A minibinder on the surface of a DUF402 domain

The surface that this binder covers belongs to a DUF402 domain-containing protein from Actinomycetes. Its strands present a largely nonpolar patch of methionine, leucine and threonine, bordered by acidic residues and by a loop bearing arginine, histidine and tyrosine.

Target sequence: MSERHGFLGPLGQVDGHWVVGNYPHPGRAWLTFRKDGIYQHTRKAEEQLIPWSRFMLFNRFTLGAKYPSKGQYGVRALFFGGARGYLHVTLRHPYEDWLLTFDGHPHRYTLTDMLLFEALLASTINDGEAHRLGDGDWLRRAVEHLTRERPRTTHRIRKAVKEAREL

Starting binder, 64 residues: MTKEEKEAFLKFFIKKMKEAIKNGDPRYPGVTEETFDEQVEEFEEALEKGEDAAIKVMKKYLAR

Folding the sequences together gives this model.
């Protein structure tokens, strides 16, 4: 099976799990997308569940200051991020900002792959459908659609993500 | 939304607005001491319509 079919930026399916980051590298942080929420695995091998019901708003996604990236991801890392990649969300119950961090990159990512992943996250979370990211079968279909379409413009990216949400 | 949820969200919004003003964050150029009261009032009105309306106001001032 080609690794290109199982990856969208830092998101990939590894050992039957949807993960963000370089799972299961010892001493690294990563995210696991599961049915009940995102599990943040810390560098100390601790896990914390953030349930899908808490996700209110997508704010930012970055690969971190140490990962060479172009455009908005590089600028974000210089002004708002540290050495690690992260997903910045606003959560409810309680209302708070939260950084879901990861610090490992299984490969280098194209700008398009990162924009598609960011758009998928933003669309689902901002429309109250974050729980769909925990549906492994749907997520596989969405990733396959987005990688097959390979949109090059903001408009086409939005359209492709909208189509993926209809699957 | 319950009364408690509205109060919590309002407190969160005010905290974010004050941080933006204090830090002079260039991402939120329309958030100033002069506009603060009007923007909080707009958010309060949105809270009475529901969480989605309040989120829209928060995005308007704090997301870009």
């Amino acid at each position: 099976m080609s690794e290109r079919h199982g990856f969208l930026g830092p998101l990939g399916q590894v050992d039957g799990h949807w993960v963000v980051g370089n799972y299961p590298h010892p001493g690294r942080a990563w995210l696991t997308f599961r049915k009940d929420g995102i599990y943040q695995h810390t560098r100390k091998a601790e896990e914390q569940l953030i349930p899908w019901s808490r996700f209110m708003l997508f704010n930012r996604f970055t690969l971190g200051a140490k990962y060479p990236s172009k455009g908005q991801y590089g600028v974000r890392a210089l002004f708002f991020g540290g050495a690690r990649g992260y997903l910045h969300v606003t959560l409810r119950h309680p209302y708070e900002d939260w950084l879901l961090t990861f610090d490992g990159h299984p490969h280098r990512y194209t700008l398009t792959d990162m924009l598609l992943f960011e758009a998928l996250l933003a669309s689902t979370i901002n429309d109250g459908e974050a729980h769909r990211l925990g549906d492994g079968d749907w997520l596989r279909r969405a990733v396959e659609h987005l990688t097959r379409e390979r949109p090059r413009t903001t408009h086409r990216i939005r359209k492709a993500v909208k189509e993926a949400r209809e699957l | 939304m319950t009364k408690e949820e509205k109060e919590a969200f309002l407190k969160f919004f005010i905290k974010k607005m004050k941080e933006a003003i204090k830090n002079g964050d260039p991402r939120y150029p329309g958030v100033t001491e002069e506009t603060f009261d009007e923007q909080v009032e707009e958010f309060e009105e949105a809270l009475e319509k529901g969480e989605d309306a309040a989120i829209k106001v928060m995005k308007k001032y704090l997301a870009r």

The binder meets this surface with its first and third helices. From helix 1, Phe9 rests against the target's Met56 and Tyr95, Phe12 lies across its Thr90, Tyr95 and Glu96, and Lys16 pairs with its Asp97. From helix 3, Glu51 reaches the target's Arg92 and Tyr95, Ile55 covers its Met56, and Met58 and Lys59 lean on its Leu57.

All structures and effects described here come from computation, with no experimental measurement. Each candidate is made by editing the template, the best binder so far, and is compared with it.

The first candidate changes phenylalanine 12 to glutamine, glutamate 51 to glycine and lysine 59 to valine, for a large predicted loss. No reliable bound arrangement emerges. The edits remove an aromatic face and the salt bridge to target Arg92, and glycine may also loosen helix 3, but their shares cannot be separated.

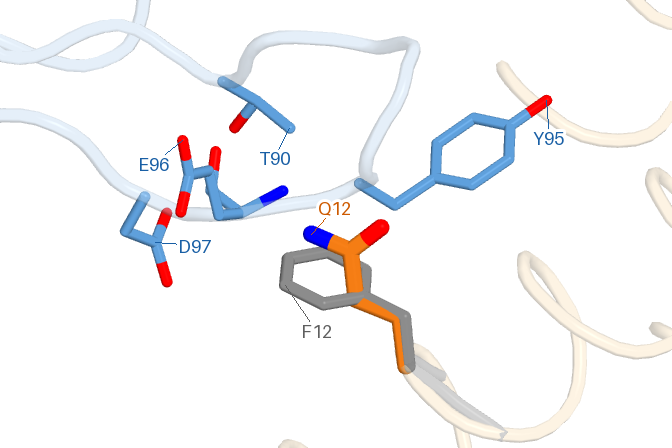
Phenylalanine 12 to glutamine, with the old side chain gray, the new one orange, and target Thr90, Tyr95, Glu96 and Asp97 blue. These views use one predicted model apiece and draw its polar contacts as dashes; some don't hold up in repeat predictions, and the text doesn't count them.

With arginine 27 to lysine, glutamate 51 to aspartate and lysine 59 to glutamate, the binder is predicted to bind more weakly. Its placement is again uncertain. Aspartate keeps the charge at position 51 but may be too short for the same partners, while Glu59 reverses a charge beside target Leu57.

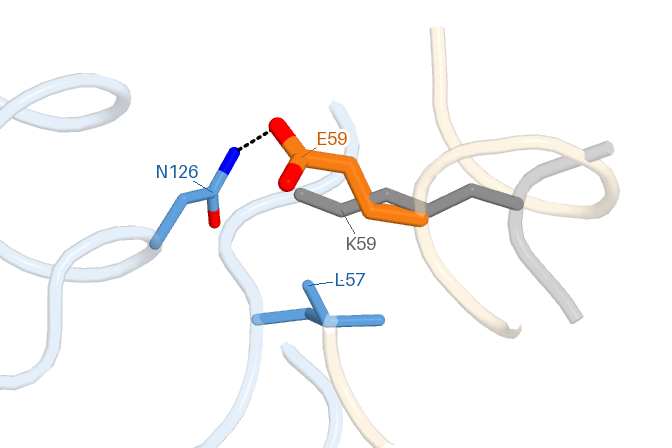
Lysine 59 to glutamate, beside target Leu57 and Asn126.

Changing leucine 62 to phenylalanine is expected to enhance affinity. Near the end of helix 3, the leucine has no lasting contact, whereas the larger ring grazes the target's Leu57, Phe58 and Asn59. It plausibly extends the covered surface, although the contact is light. This candidate becomes the template.

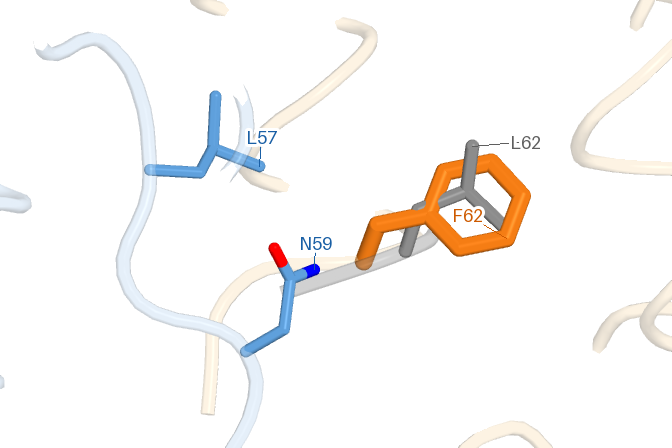
Leucine 62 to phenylalanine, near target Leu57 and Asn59.

Phenylalanine 12 to lysine is predicted to weaken binding greatly. In the template the ring spans target Thr90, Tyr95, Glu96 and Asp97, and without it the binder cannot be placed with confidence. Lysine might seem suited to the acidic neighbours, but the site apparently needs a broad nonpolar face more than a complementary charge.

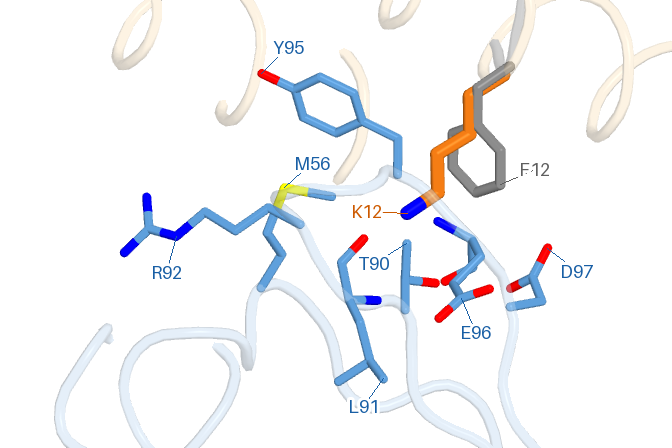
Phenylalanine 12 to lysine, among target residues including Thr90, Tyr95, Glu96 and Asp97.

Combining phenylalanine 12 to aspartate, methionine 58 to phenylalanine and phenylalanine 62 to tyrosine gives a large predicted loss. There is no dependable model of the complex. Asp12 is a reasonable suspect, since it gives up packing and brings negative charge toward target Glu96 and Asp97, but it is not tested alone.

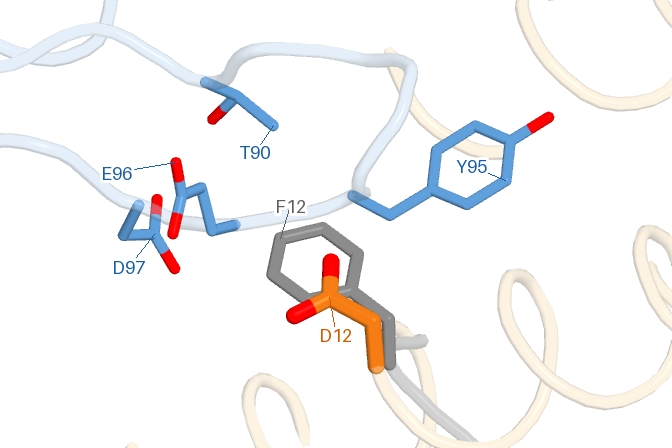
Phenylalanine 12 to aspartate, facing target Thr90, Tyr95, Glu96 and Asp97.

Threonine 35 to serine, methionine 58 to tyrosine and phenylalanine 62 to leucine leave predicted affinity about the same. Position 35, in helix 2, stays off the interface, Tyr58 takes over the contact with target Leu57, and Leu62 loses the ring's light touch. An aromatic residue at 58 may offset the loss of one at 62, though other contacts also shift. The template is retained.

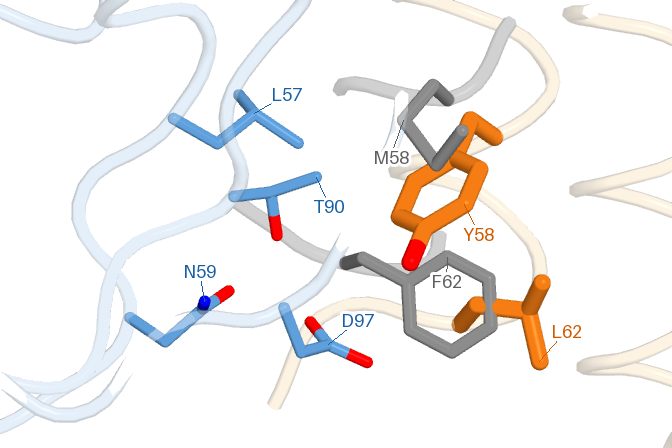
Methionine 58 to tyrosine and phenylalanine 62 to leucine, with target Leu57, Asn59, Thr90 and Asp97.

A candidate carrying phenylalanine 9 to isoleucine, arginine 27 to serine and glutamate 51 to glutamine is predicted to bind much more weakly. Ile9 reaches target Tyr95 but no longer Met56. Neutral Gln51 keeps the hydrogen bond to target Tyr95 while losing the template's salt bridge to Arg92 and hydrogen bond to His93. In the binder's loop, Ser27 removes a like charge near target Arg60 but gives up a hydrogen bond to the backbone of target Asn59.

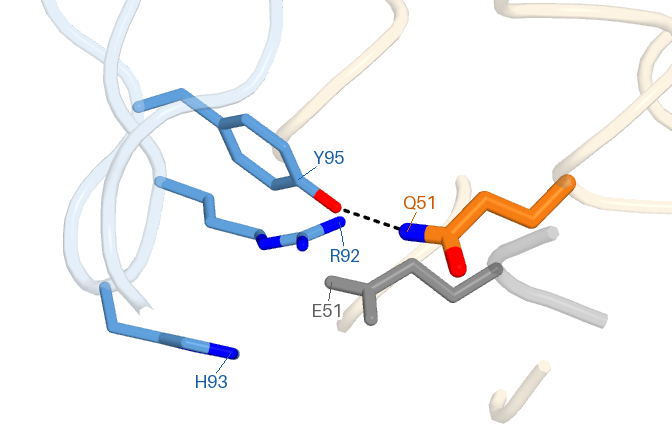
Glutamate 51 to glutamine, beside target Arg92, His93 and Tyr95.

On its own, lysine 16 to asparagine is expected to reduce affinity. The long, positive lysine forms a salt bridge with target Asp97, which the short, neutral amide scarcely reaches. The charge pair therefore appears to help hold helix 1.

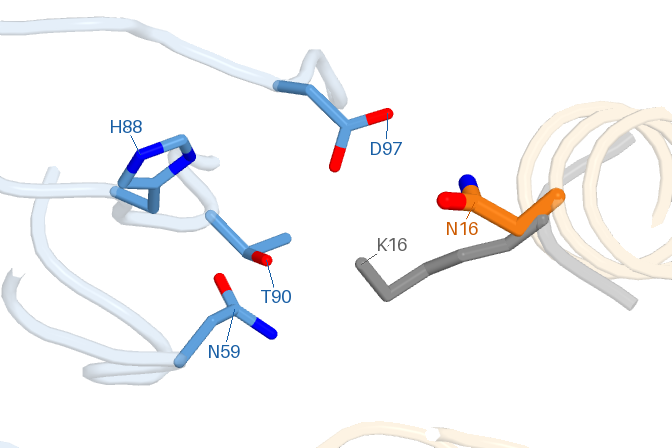
Lysine 16 to asparagine, with target Asn59, His88, Thr90 and Asp97.

Phenylalanine 9 to tryptophan brings a large predicted loss. The new ring still lies against target Met56 and Tyr95, but the binder's Glu51 loses its hydrogen bond to that tyrosine. The bulkier indole may disturb the fit where both helices converge on one target residue.

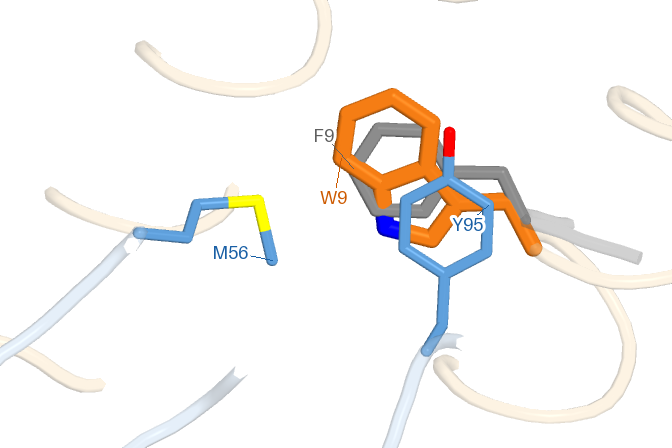
Phenylalanine 9 to tryptophan, against target Met56 and Tyr95.

Changing isoleucine 55 to asparagine is predicted to weaken binding sharply. Isoleucine covers target Met56 from helix 3, and its replacement leaves no well-defined complex. A polar amide is probably a poor partner for methionine, because burying it sheds water without supplying good hydrogen bonds in return.

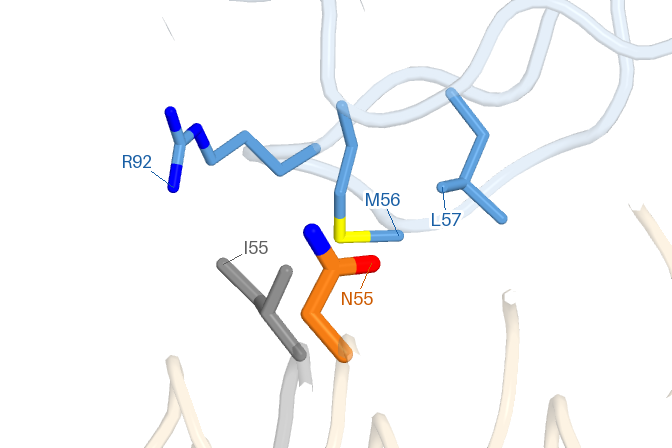
Isoleucine 55 to asparagine, near target Met56, Leu57 and Arg92.

Glutamate 51 to phenylalanine is expected to reduce affinity greatly. The ring settles against target Met56 and Arg92, but cannot reproduce the salt bridge to that arginine or the hydrogen bonds to target His93 and Tyr95. Nonpolar contact seems a poor substitute for this polar network.

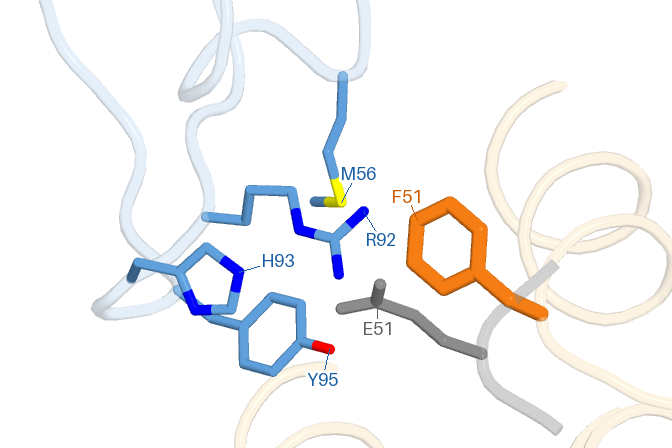
Glutamate 51 to phenylalanine, with target Met56, Arg92, His93 and Tyr95.

Together, methionine 1 to glycine, glutamate 5 to alanine and glutamate 51 to tyrosine produce a large predicted loss. The bound position is unresolved. In the template, Met1 and Glu5 only brush the target's loop, so losing the carboxylate at 51 is the likelier cause, in keeping with the preceding candidate.

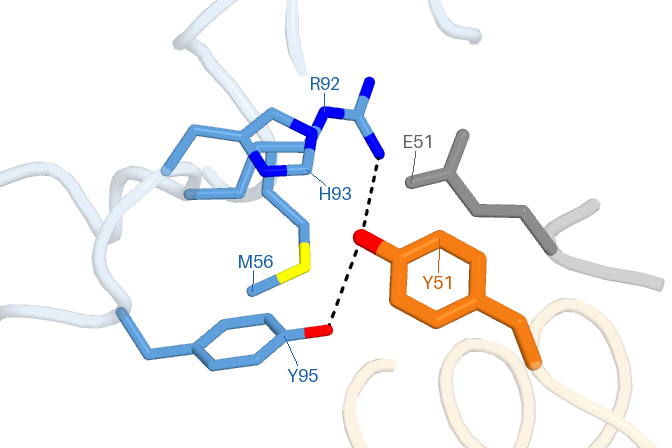
Glutamate 51 to tyrosine, with target Met56, Arg92, His93 and Tyr95.

With glycine 24 to lysine, glutamate 41 to lysine and methionine 58 to phenylalanine, the binder is predicted to bind more tightly. Where Met58 meets only target Leu57, Phe58 spreads across Met56, Leu57 and Thr90, although the binder's Lys59 ceases to rest on that leucine. Fuller coverage of the nonpolar patch is a plausible explanation. Neither new lysine, in the loop or helix 2, holds a target contact, but both make the binder more positive and may contribute. All three edits enter the template.

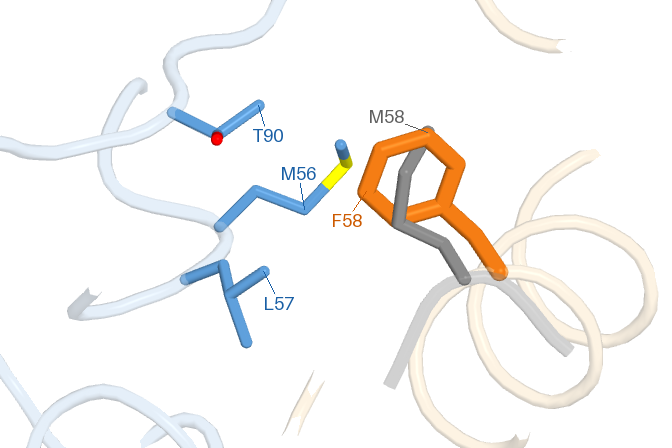
Methionine 58 to phenylalanine, over target Met56, Leu57 and Thr90.

Glutamate 4 to lysine, glutamate 5 to serine and glutamate 19 to asparagine make no appreciable difference to predicted binding. These helix 1 positions are peripheral: Lys4 has no stable partner, and Ser5 merely skims target Tyr95. Asn19 removes a negative charge near target Asp97 without evident benefit in this combination, and the template stands.

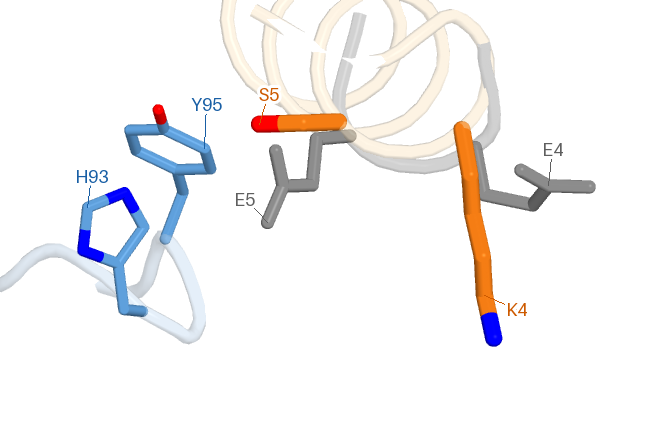
Glutamate 5 to serine and glutamate 4 to lysine, with target His93 and Tyr95.

After threonine 2 to lysine, proline 26 to leucine and tyrosine 28 to serine, predicted affinity is essentially unchanged. All three lie in binder loops, and only Tyr28 has even a glancing contact, with target Asn59. Their side chains seem to matter little to recognition, and the edits are not kept.

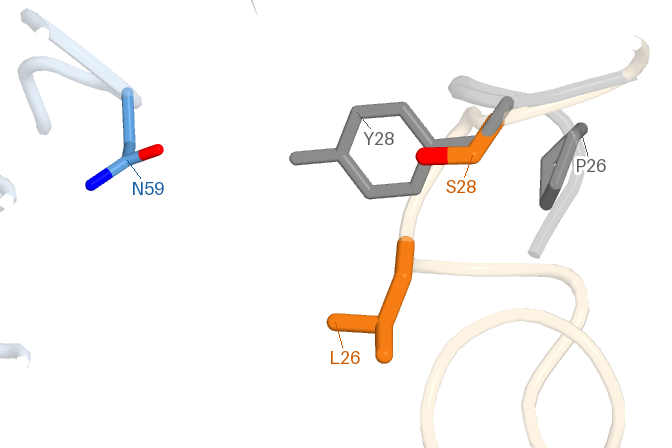
Tyrosine 28 to serine and proline 26 to leucine, with target Asn59.

Phenylalanine 62 to leucine, now made alone, gives a predicted loss. Either side chain only grazes target Leu57 and Asn59, and the binder's Lys59 and Ala63 even gain contact with that leucine. The contacts do not explain the result, but it agrees with the earlier preference for phenylalanine here.

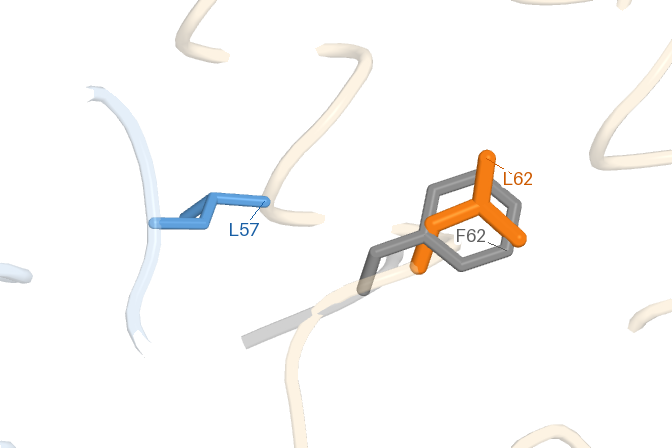
Phenylalanine 62 to leucine, beside target Leu57.

The combination of phenylalanine 9 to tyrosine, phenylalanine 12 to leucine and lysine 16 to histidine is predicted to weaken binding. Tyr9 keeps the old partners, but Leu12 no longer reaches target Asp97, and His16 offers that aspartate a hydrogen bond in place of a salt bridge. The binder's Lys15 takes up the charge pairing, while its Phe58 loses touch with target Met56 and Thr90. Thinner packing may outweigh the new contacts.

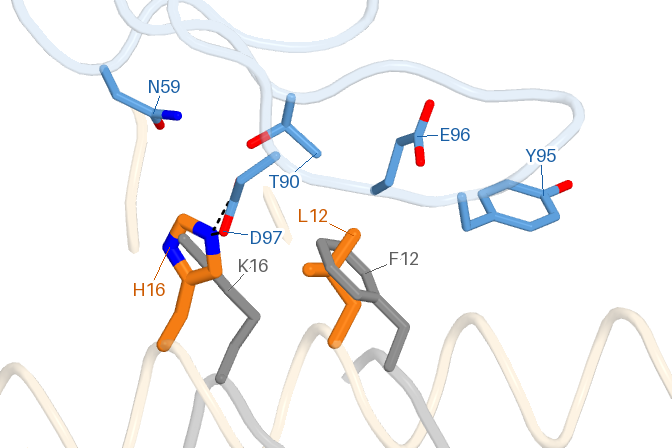
Phenylalanine 12 to leucine and lysine 16 to histidine, with target Asn59, Thr90, Tyr95, Glu96 and Asp97.

Glutamate 5 to phenylalanine is expected to reduce affinity. The glutamate lightly touches target His93 and Tyr95, whereas the ring lies against the histidine. The contacts offer no clear reason for the loss, though a nonpolar ring at this edge may remain largely exposed to water.

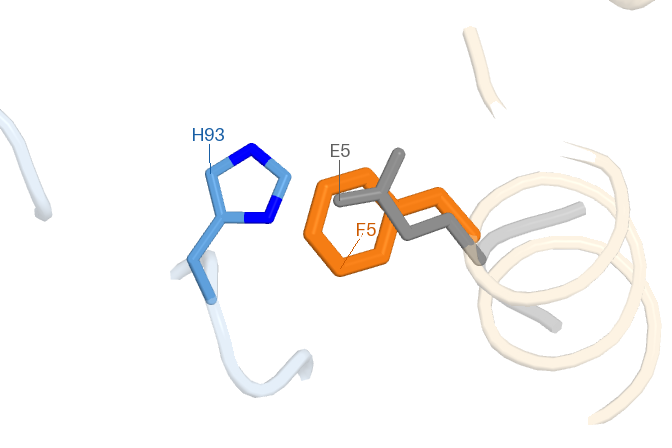
Glutamate 5 to phenylalanine, beside target His93.

A candidate with arginine 27 to aspartate, isoleucine 55 to valine and phenylalanine 58 to lysine is predicted to bind more weakly. The binder shifts on the surface. Lys58 forms a hydrogen bond with target Thr90 and a salt bridge with Asp97 but lacks the ring's contact with Met56. Val55 touches target Met56 and Leu57, and Asp27 fails to pair with target Arg60. Hydrogen bonds from Glu51 to target His93 and from Lys59 to the backbone of target Asn126 disappear, suggesting that the new polar contacts come at the expense of the existing fit.

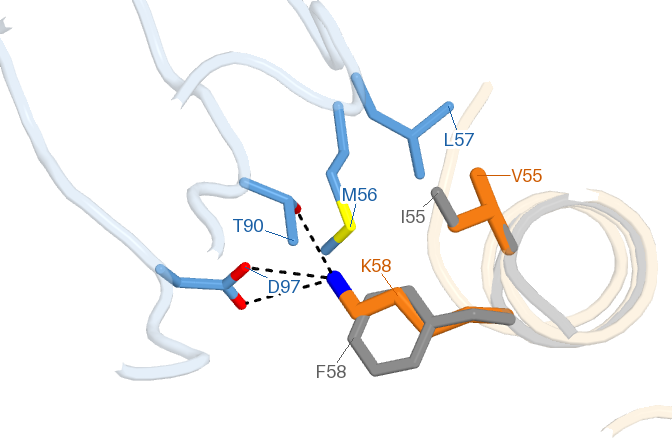
Phenylalanine 58 to lysine and isoleucine 55 to valine, with target Met56, Leu57, Thr90 and Asp97.

The best design is thus the template carrying leucine 62 to phenylalanine, glycine 24 to lysine, glutamate 41 to lysine and methionine 58 to phenylalanine. Its interface is modelled with confidence, and it is predicted to bind far more tightly than the starting binder.

Final sequence: MTKEEKEAFLKFFIKKMKEAIKNKDPRYPGVTEETFDEQVKEFEEALEKGEDAAIKVFKKYFAR

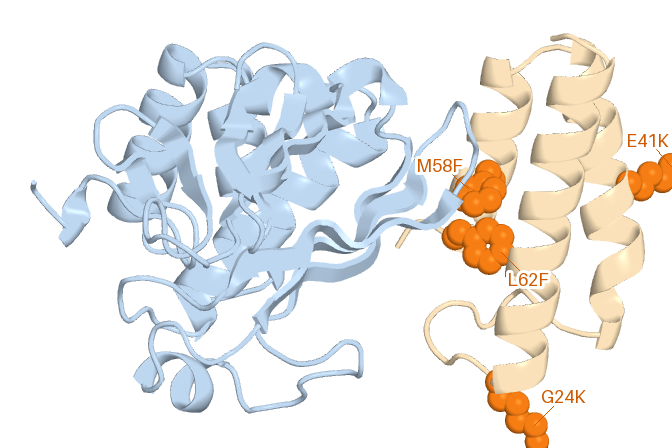
The final complex, with the target pale blue, the binder pale orange and the side chains that differ from the start as orange spheres.

Against this target, the predictions favor a nonpolar centre flanked by well-placed charges. The binder's Phe9, Phe12, Ile55 and Phe58 cover the target's Met56, Leu57, Thr90 and Tyr95, although the evidence for Phe58 comes only from combined edits. Phenylalanine is also preferred to leucine at position 62. On the flanks, the binder does best with glutamate at 51, facing target Arg92, His93 and Tyr95, and lysine at 16, facing target Asp97. Several loop and outer helix positions tolerate change.

The predictions disfavor polar or charged residues at 12, a polar amide at 55, the bulk of tryptophan at 9, a short neutral side chain at 16 and phenylalanine at 5 or 51. Added aromatic surface fares best toward the end of helix 3, near the target's Leu57, with both salt bridges left in place.